Side-chain substitutions in a minibinder against a Planctomycetia CYTH domain-containing protein

The target, possibly one domain of the full protein, had this sequence: MLEPPMRNIEIKLELRDPELARAILLRLGAHRVGLAHQRDTHYRVVSGRLLRRDCAHKPTEWVRYDRADRAAPRHSDVRIMTDARARAELGLIGPQEWLTVDKSREVWFASVVTVCLDRVEGLGWFIELRSLVTSDNDDASAAAAVAAFRHELTPALGEPVSASYRDLVEHGRSCPGLGAVVEAPTR

The starting binder, 63 residues long, was: SILERIKELFAPYFSPEEIKAIKKEGKKVQKKQGDKKFSPETQFLNYLLAVLYEYGDYSSSNL

Backbone model:
Amino acid sequence: MLEPPMRNIEIKLELRDPELARAILLRLGAHRVGLAHQRDTHYRVVSGRLLRRDCAHKPTEWVRYDRADRAAPRHSDVRIMTDARARAELGLIGPQEWLTVDKSREVWFASVVTVCLDRVEGLGWFIELRSLVTSDNDDASAAAAVAAFRHELTPALGEPVSASYRDLVEHGRSCPGLGAVVEAPTR
Amino acid sequence: SILERIKELFAPYFSPEEIKAIKKEGKKVQKKQGDKKFSPETQFLNYLLAVLYEYGDYSSSNL
């Protein structure tokens, strides 16, 4: 019998007011876990996906996602490699860098909910809410926990977002001269 | 198990000593927050994932 995969209920939204979100989280008794900056460098590869992740004060790692479909990868579908191992596999030349996703991620925690306040370079602020599905926190319970935090945070939130940061960065780069995905001139 | 999966995801980011410290802090947080609706284990696993999301997030939002 295969061990069941680790699974989260999760949502992502635009974050309009990070300071208000922090104030609400404090009022709710949430614990601030930490803040880190991540740079994901994505590479052009013939199949699947390849990125290098750099975080301050942590070893560089490489992530290989070999499935080409549009579904989000499961944790079991992702191969994580040390920098040394990945460079040995890629050889002297390696694939060409394609795009980067730079973000600062501030993580908060309460009960069974994780709240990430993300500032993504070139895109703005986003919030992600997640809850781990377990035997005493089933799909409905986890979804309800996430929804309750989303409700409390509503004054600080914008629209729901379904795309990954990689996809949002890619879309912005692919349409720069077509009337643009982001309207700058609203004052 | 979920705990074993989390340990595998921690390994690139944290030494054994750092993991021990993270676990200790997680237990302190749970004592302060303790939600009676959920088991201590479920809340602890969620805390460990929260620490991981700071560094090693492979969800649809990142891939």

The site lay mainly on the target's strands. The binder's third helix covered a largely nonpolar patch formed by target V33, F109, V112 and L132, while its tail reached a charged region around target R105, E128 and R130. All structures and binding effects described here were predictions, obtained by evaluating computer-generated interfaces and not by measurement.

The first trial combined E18F and L49K. Binder E18 had formed a salt bridge with target K58, and binder L49 had rested against target M6 and L132. Predicted affinity decreased sharply. No reliable binding pose emerged, perhaps because an ion pair was removed while a charge entered a nonpolar contact.

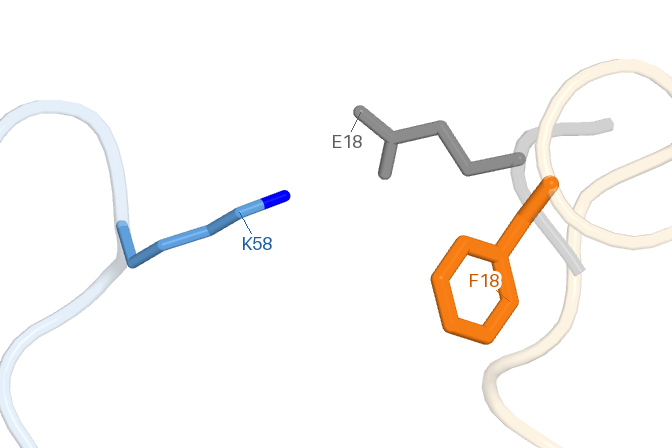
E18F near target K58, with the variant overlaid on the earlier pose (old side chain gray, new one orange, target residues blue). Only one of the repeated predictions is pictured each time, with dashes for its possible hydrogen bonds; a bond that most other predictions lack is treated as absent in the text.

Trial 2 paired L49M, at the same leucine, with G56Y, where the glycine had grazed target Q38 and R53. The variant ranked far worse. Methionine touched target P5 in place of M6 and L132, and tyrosine found no stable partner. Leucine's branched shape may have fitted better, although replacing a flexible glycine could also have been costly.

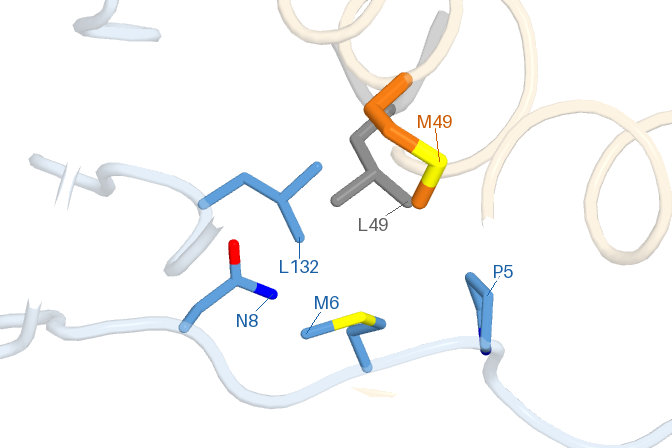
L49M with target P5, M6 and L132.

Trial 3 introduced N46L and Y53G. Binder N46 had lain against target F109, V112 and L132 and hydrogen-bonded to the L132 backbone, while binder Y53 had bonded to target N8 and R105 and touched T114 and R130. This design ranked far worse, with no dependable pose. Leucine could not supply the side-chain hydrogen bond, and glycine may have weakened the helix.

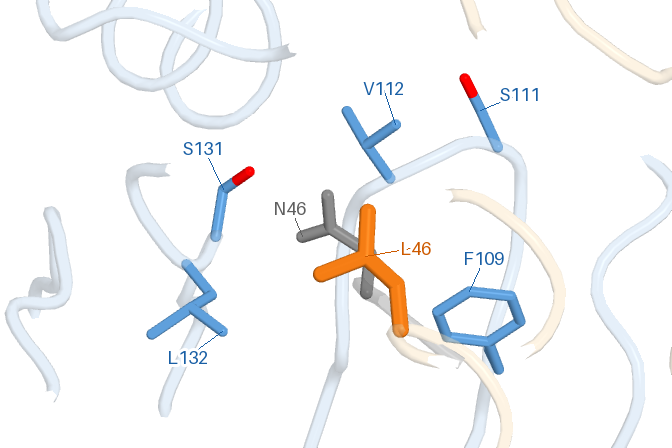
N46L with target F109, V112 and L132.

In trial 4, R5M replaced an arginine that skimmed target M6 and H75, and D35A removed an aspartate hydrogen-bonded to target S111. Predicted affinity decreased. Methionine settled against target E3, P5 and M6, but alanine scarcely reached S111, suggesting that the added packing did not repay the lost bond.

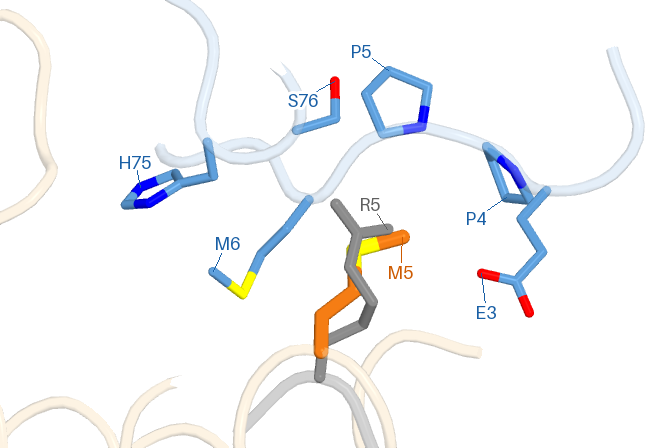
R5M with target E3, P5 and M6.

Q33Y and A50S made up trial 5. Binder Q33 had hydrogen-bonded to the backbone of target G29, F109 and S111, and binder A50 had sat against target F109 and T114. The pair ranked much worse. Tyrosine lay against target H31 without those bonds, whereas serine kept alanine's contacts and bonded to T114. Loss of the glutamine amide was a plausible cause, as was a hydroxyl placed beside an aromatic ring.

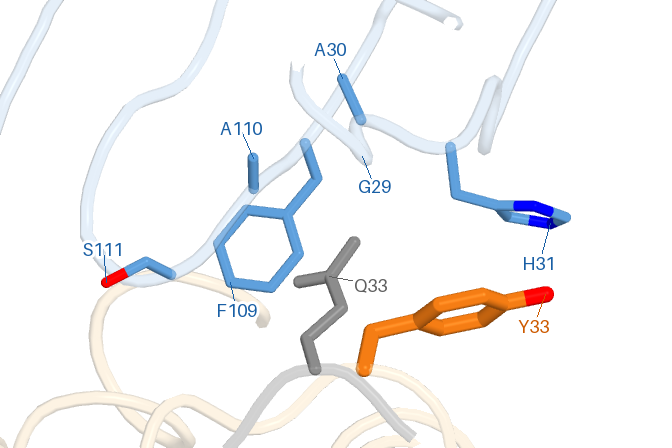
Q33Y with target G29, H31, F109 and S111.

Trial 6 tested V29R, at a valine touching target H31 and F109, with D35S, at the aspartate bonded to target S111. It ranked worse than the running best. Arginine bonded to H31 but left F109, serine made little contact with S111, and binder Q33 lost its bonds to the target backbone. Both changes may have loosened this edge of the interface.

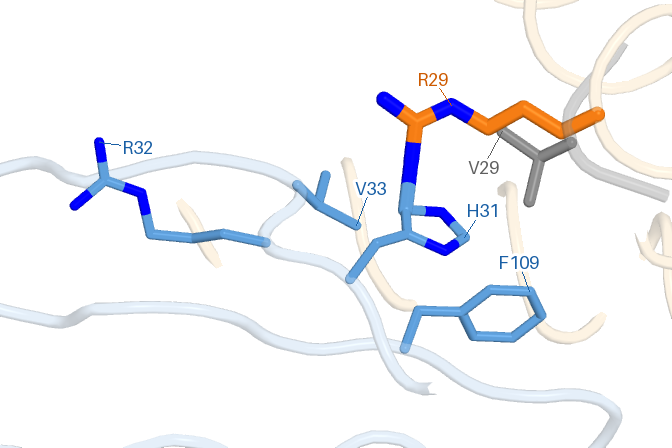
V29R with target H31 and F109.

Trial 7 combined N46V, at the asparagine bonded to the target L132 backbone, with S61F, at a serine bonded to target E128 and R130. A large decrease in predicted affinity followed. The binder shifted, valine touched target F109, V112 and V113 but not L132, and phenylalanine only brushed target V78. Neither new side chain could hydrogen-bond, which probably mattered.

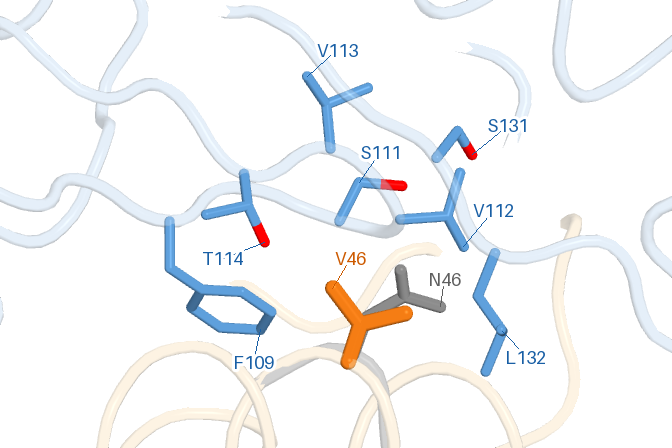
N46V with target F109, V112, V113 and L132.

The substitutions in trial 8 were F38L and Q43V. Binder F38 had leaned on target V112 and N137, and binder Q43 on target S111. The result ranked far worse. Valine touched target F109 and S111, but leucine made only glancing contacts and binder D35 lost its hold on S111. Leucine may have been too small to replace the ring.

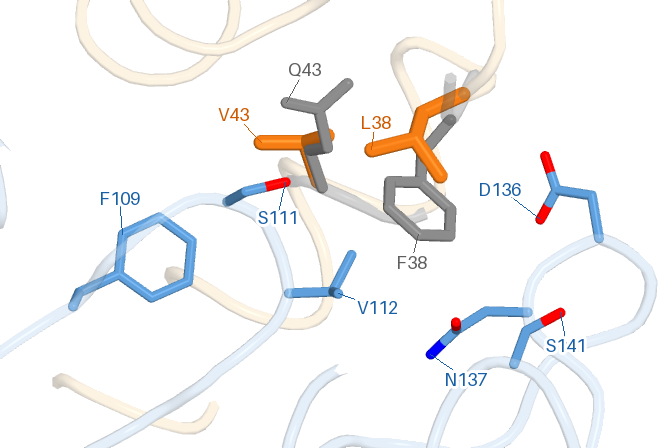
F38L and Q43V with target F109, S111, V112 and N137.

Trial 9 brought together P12I and Y53N. The proline had lightly touched target P59 and E61, and the tyrosine had contacted target N8, R105, T114 and R130. Predicted affinity increased, and this design became the running best. Asparagine hydrogen-bonded to R130 and, through its backbone, to target Q38, while binder D57 gained a salt bridge with target K103. Isoleucine remained peripheral, grazing target I80 as well. A compact polar residue may have suited the charged region, or removing proline may have steadied the first helix.

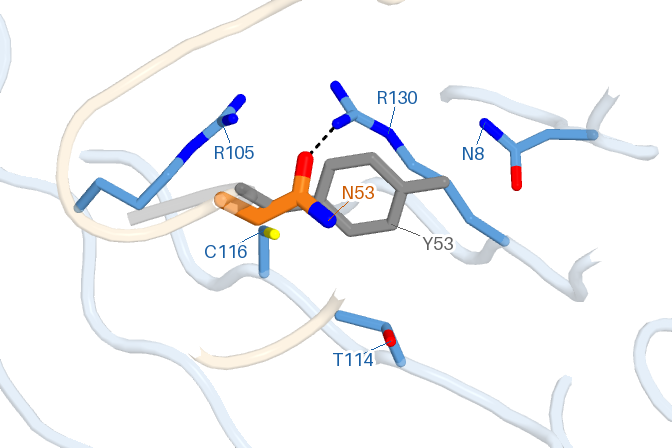
Y53N with target N8, R105, T114 and R130.

On this new background, trial 10 made A50V, at the alanine against target F109 and T114, and S59V, at a serine now bonded to target E10. The variant ranked far worse and could not be placed with confidence. Valine may have crowded position 50, and it offered no hydroxyl at 59.

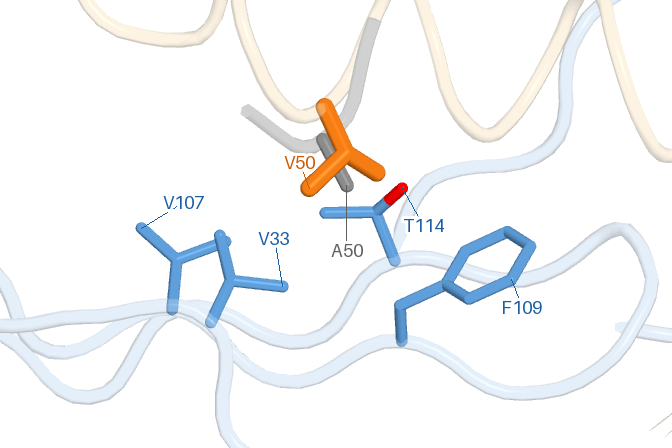
A50V with target V33, F109 and T114.

Trial 11 combined F14Y and D57W. Binder F14 had rested on target K58, and binder D57 had formed salt bridges with target K103, R105 and R130, though close to the like-charged E128. Predicted affinity decreased. Tyrosine hardly touched K58, and tryptophan lay against target H75. The tail gained other contacts, but these apparently did not replace a carboxylate among basic residues.

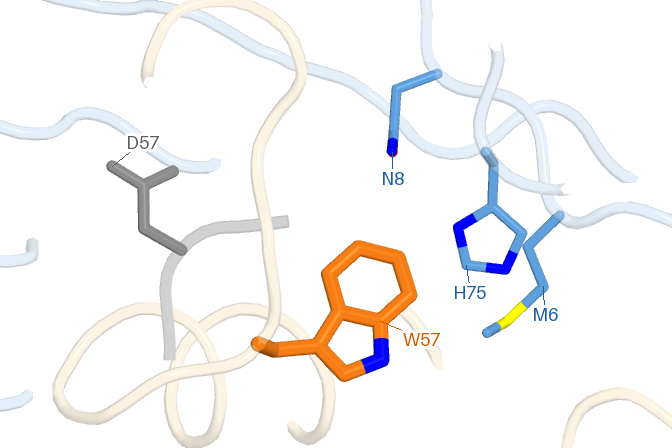
D57W with target M6, N8 and H75, the old binder overlaid on the new pose.

In trial 12, E25S altered a glutamate that just reached target H31, and F38L again replaced the ring against target V112 and N137. The design ranked much worse. Serine had no lasting contact, leucine retained only V112, and binder N46 no longer packed against target L132. This second decline with leucine strengthened the case for an aromatic residue at 38, without isolating it.

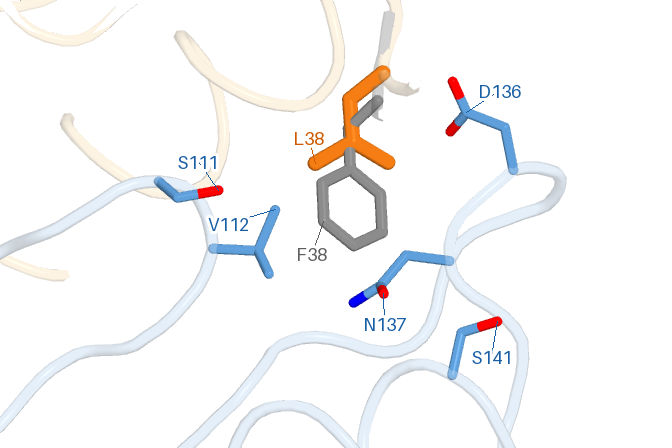
F38L with target S111, V112 and N137.

Trial 13 introduced Y13K and N62L. Binder Y13 had hydrogen-bonded to target K58 and E61, while binder N62 had bonded to target K12 and E128 and touched Y165. The variant ranked better and became the running best, carrying P12I and Y53N with it. Lysine formed a salt bridge with E61 and bonded to the target P59 backbone, and leucine lay against target V63 and Y65. Charge pairing and a new nonpolar contact for the tail were both plausible contributors.

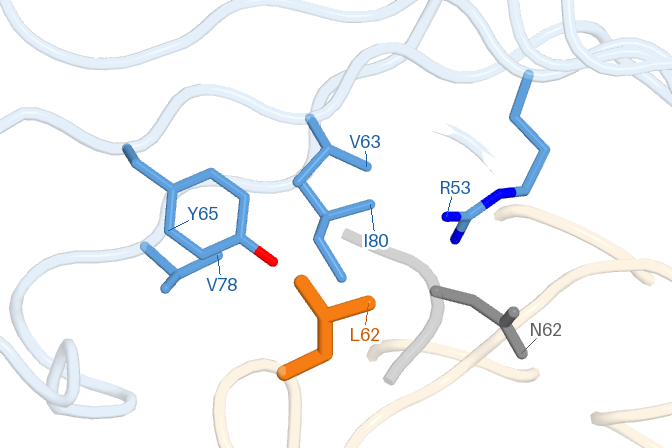
N62L with target V63 and Y65, the old binder overlaid on the new pose.

Trial 14 paired T42E with S61Q. Binder T42 had hydrogen-bonded to target T134 and D136, and binder S61 by then rested on target P73. Predicted affinity decreased steeply, and no trustworthy pose was found. Glutamate would be expected to repel D136, though the longer side chain at 61 may also have interfered.

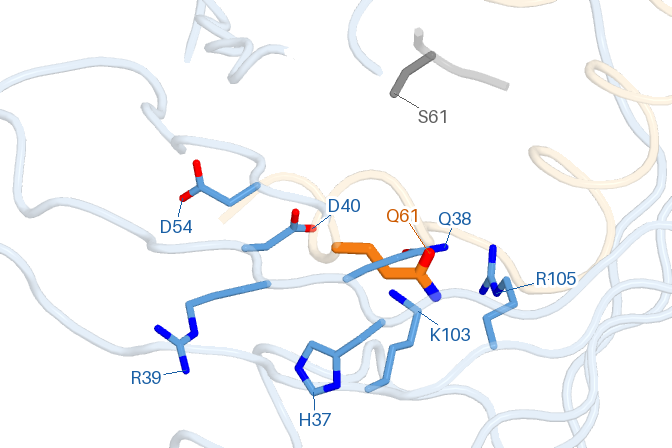
S61Q with target Q38, D40, K103 and R105, the variant overlaid on the earlier pose.

F38Y and E54L followed in trial 15. Binder F38 still touched target V112 and N137, while binder E54 lay along target G34, L35 and A36 and bonded to the L35 backbone. The ranking was essentially unchanged, so the running best was retained. Tyrosine preserved the ring's contacts, and leucine lost the L35 bond but reached target V107, perhaps an even exchange.

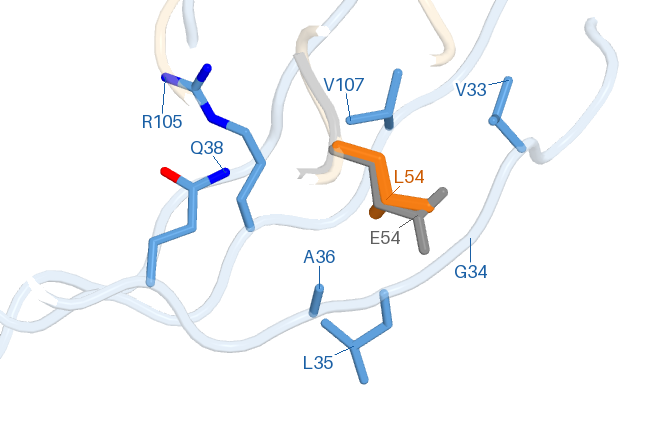
E54L with target G34, L35, A36 and V107.

Trial 16 repeated E54L, at the glutamate along target G34 to A36, with N46Q, at the asparagine bonded to target L132. Predicted affinity stayed about level, and neither substitution was kept. Leucine added target V33 and V107 to its contacts. Glutamine preserved asparagine's packing and its bond to the L132 backbone, suggesting that the amide mattered more than its exact reach.

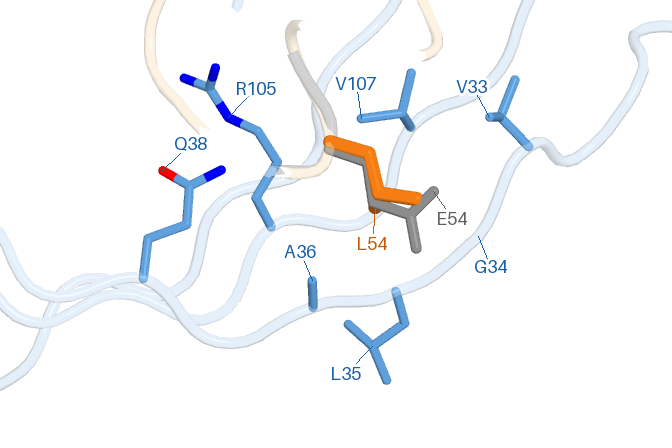
E54L with target V33, L35, A36 and V107.

Trial 17 combined Q33M, at the glutamine bonded to the target G29 backbone, with F38Y, at the ring against target V112 and N137. It ranked far worse. Methionine touched target H31 and A110 but lost the bond, while tyrosine kept the ring's contacts. Because F38Y had been tolerated alongside E54L, Q33M was the likelier cause.

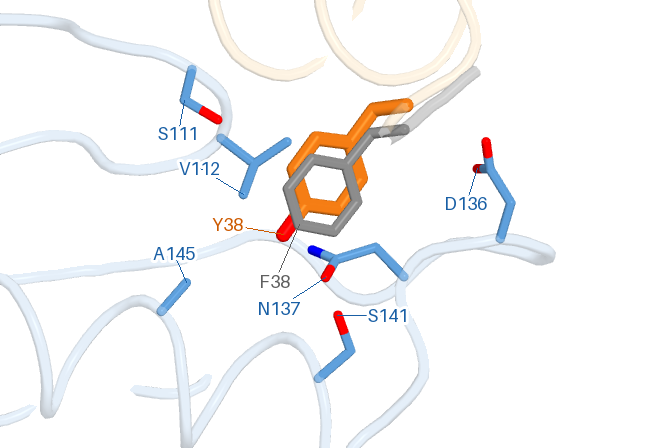
F38Y with target V112 and N137.

Trial 18 tested P40E, at a proline without a persistent target contact, and T42E, at the threonine bonded to target T134 and D136. Predicted affinity decreased greatly. As with the earlier T42E variant, no credible pose was obtained, consistent with repulsion from D136, though T42E was never tested alone.

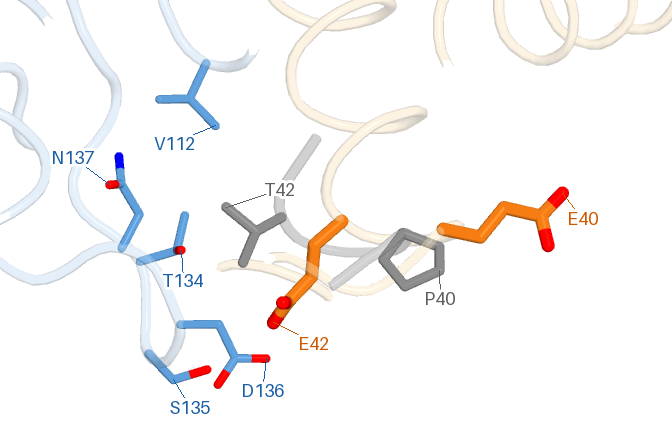
T42E and P40E with target T134, D136 and N137.

The best design overall came from trial 13 and carried P12I, Y13K, Y53N and N62L. It ranked far better than the start and had a confidently predicted interface. Its sequence was: SILERIKELFAIKFSPEEIKAIKKEGKKVQKKQGDKKFSPETQFLNYLLAVLNEYGDYSSSLL

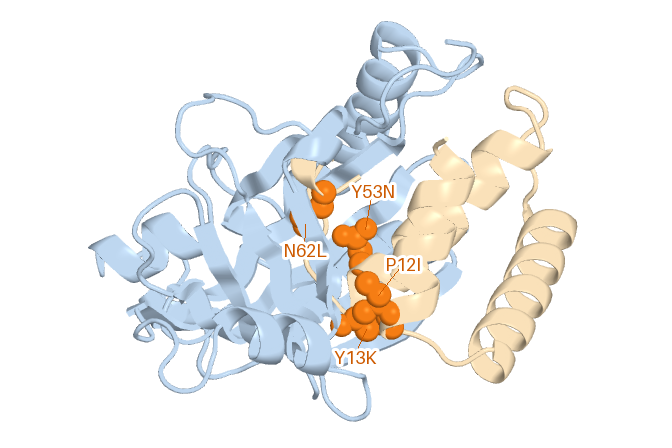
The final complex, with the target pale blue, the binder pale orange and side chains differing from the start as orange spheres.

Because substitutions came in pairs, the preferences at single positions remained inferences. Over the target's nonpolar patch, the predictions favored a close-fitting binder surface, with an aromatic ring at 38, leucine at 49 and alanine at 50. Around it they favored specific hydrogen bonds: glutamine at 33 and an amide at 46 facing the target backbone, aspartate at 35 facing target S111, and threonine at 42 facing target T134 and D136. Position 54 accepted either glutamate or leucine.

Elsewhere, the predictions favored complementary charges, with binder K13 against target E61 and binder D57 among target R105 and R130. Isoleucine at 12, asparagine at 53 and leucine at 62, the last against target V63 and Y65, completed the preferred design. They argued against an acid beside target D136, a smaller aliphatic residue at 38, larger residues at 50 or 61, and giving up the hydrogen-bonding amides at 33 and 46.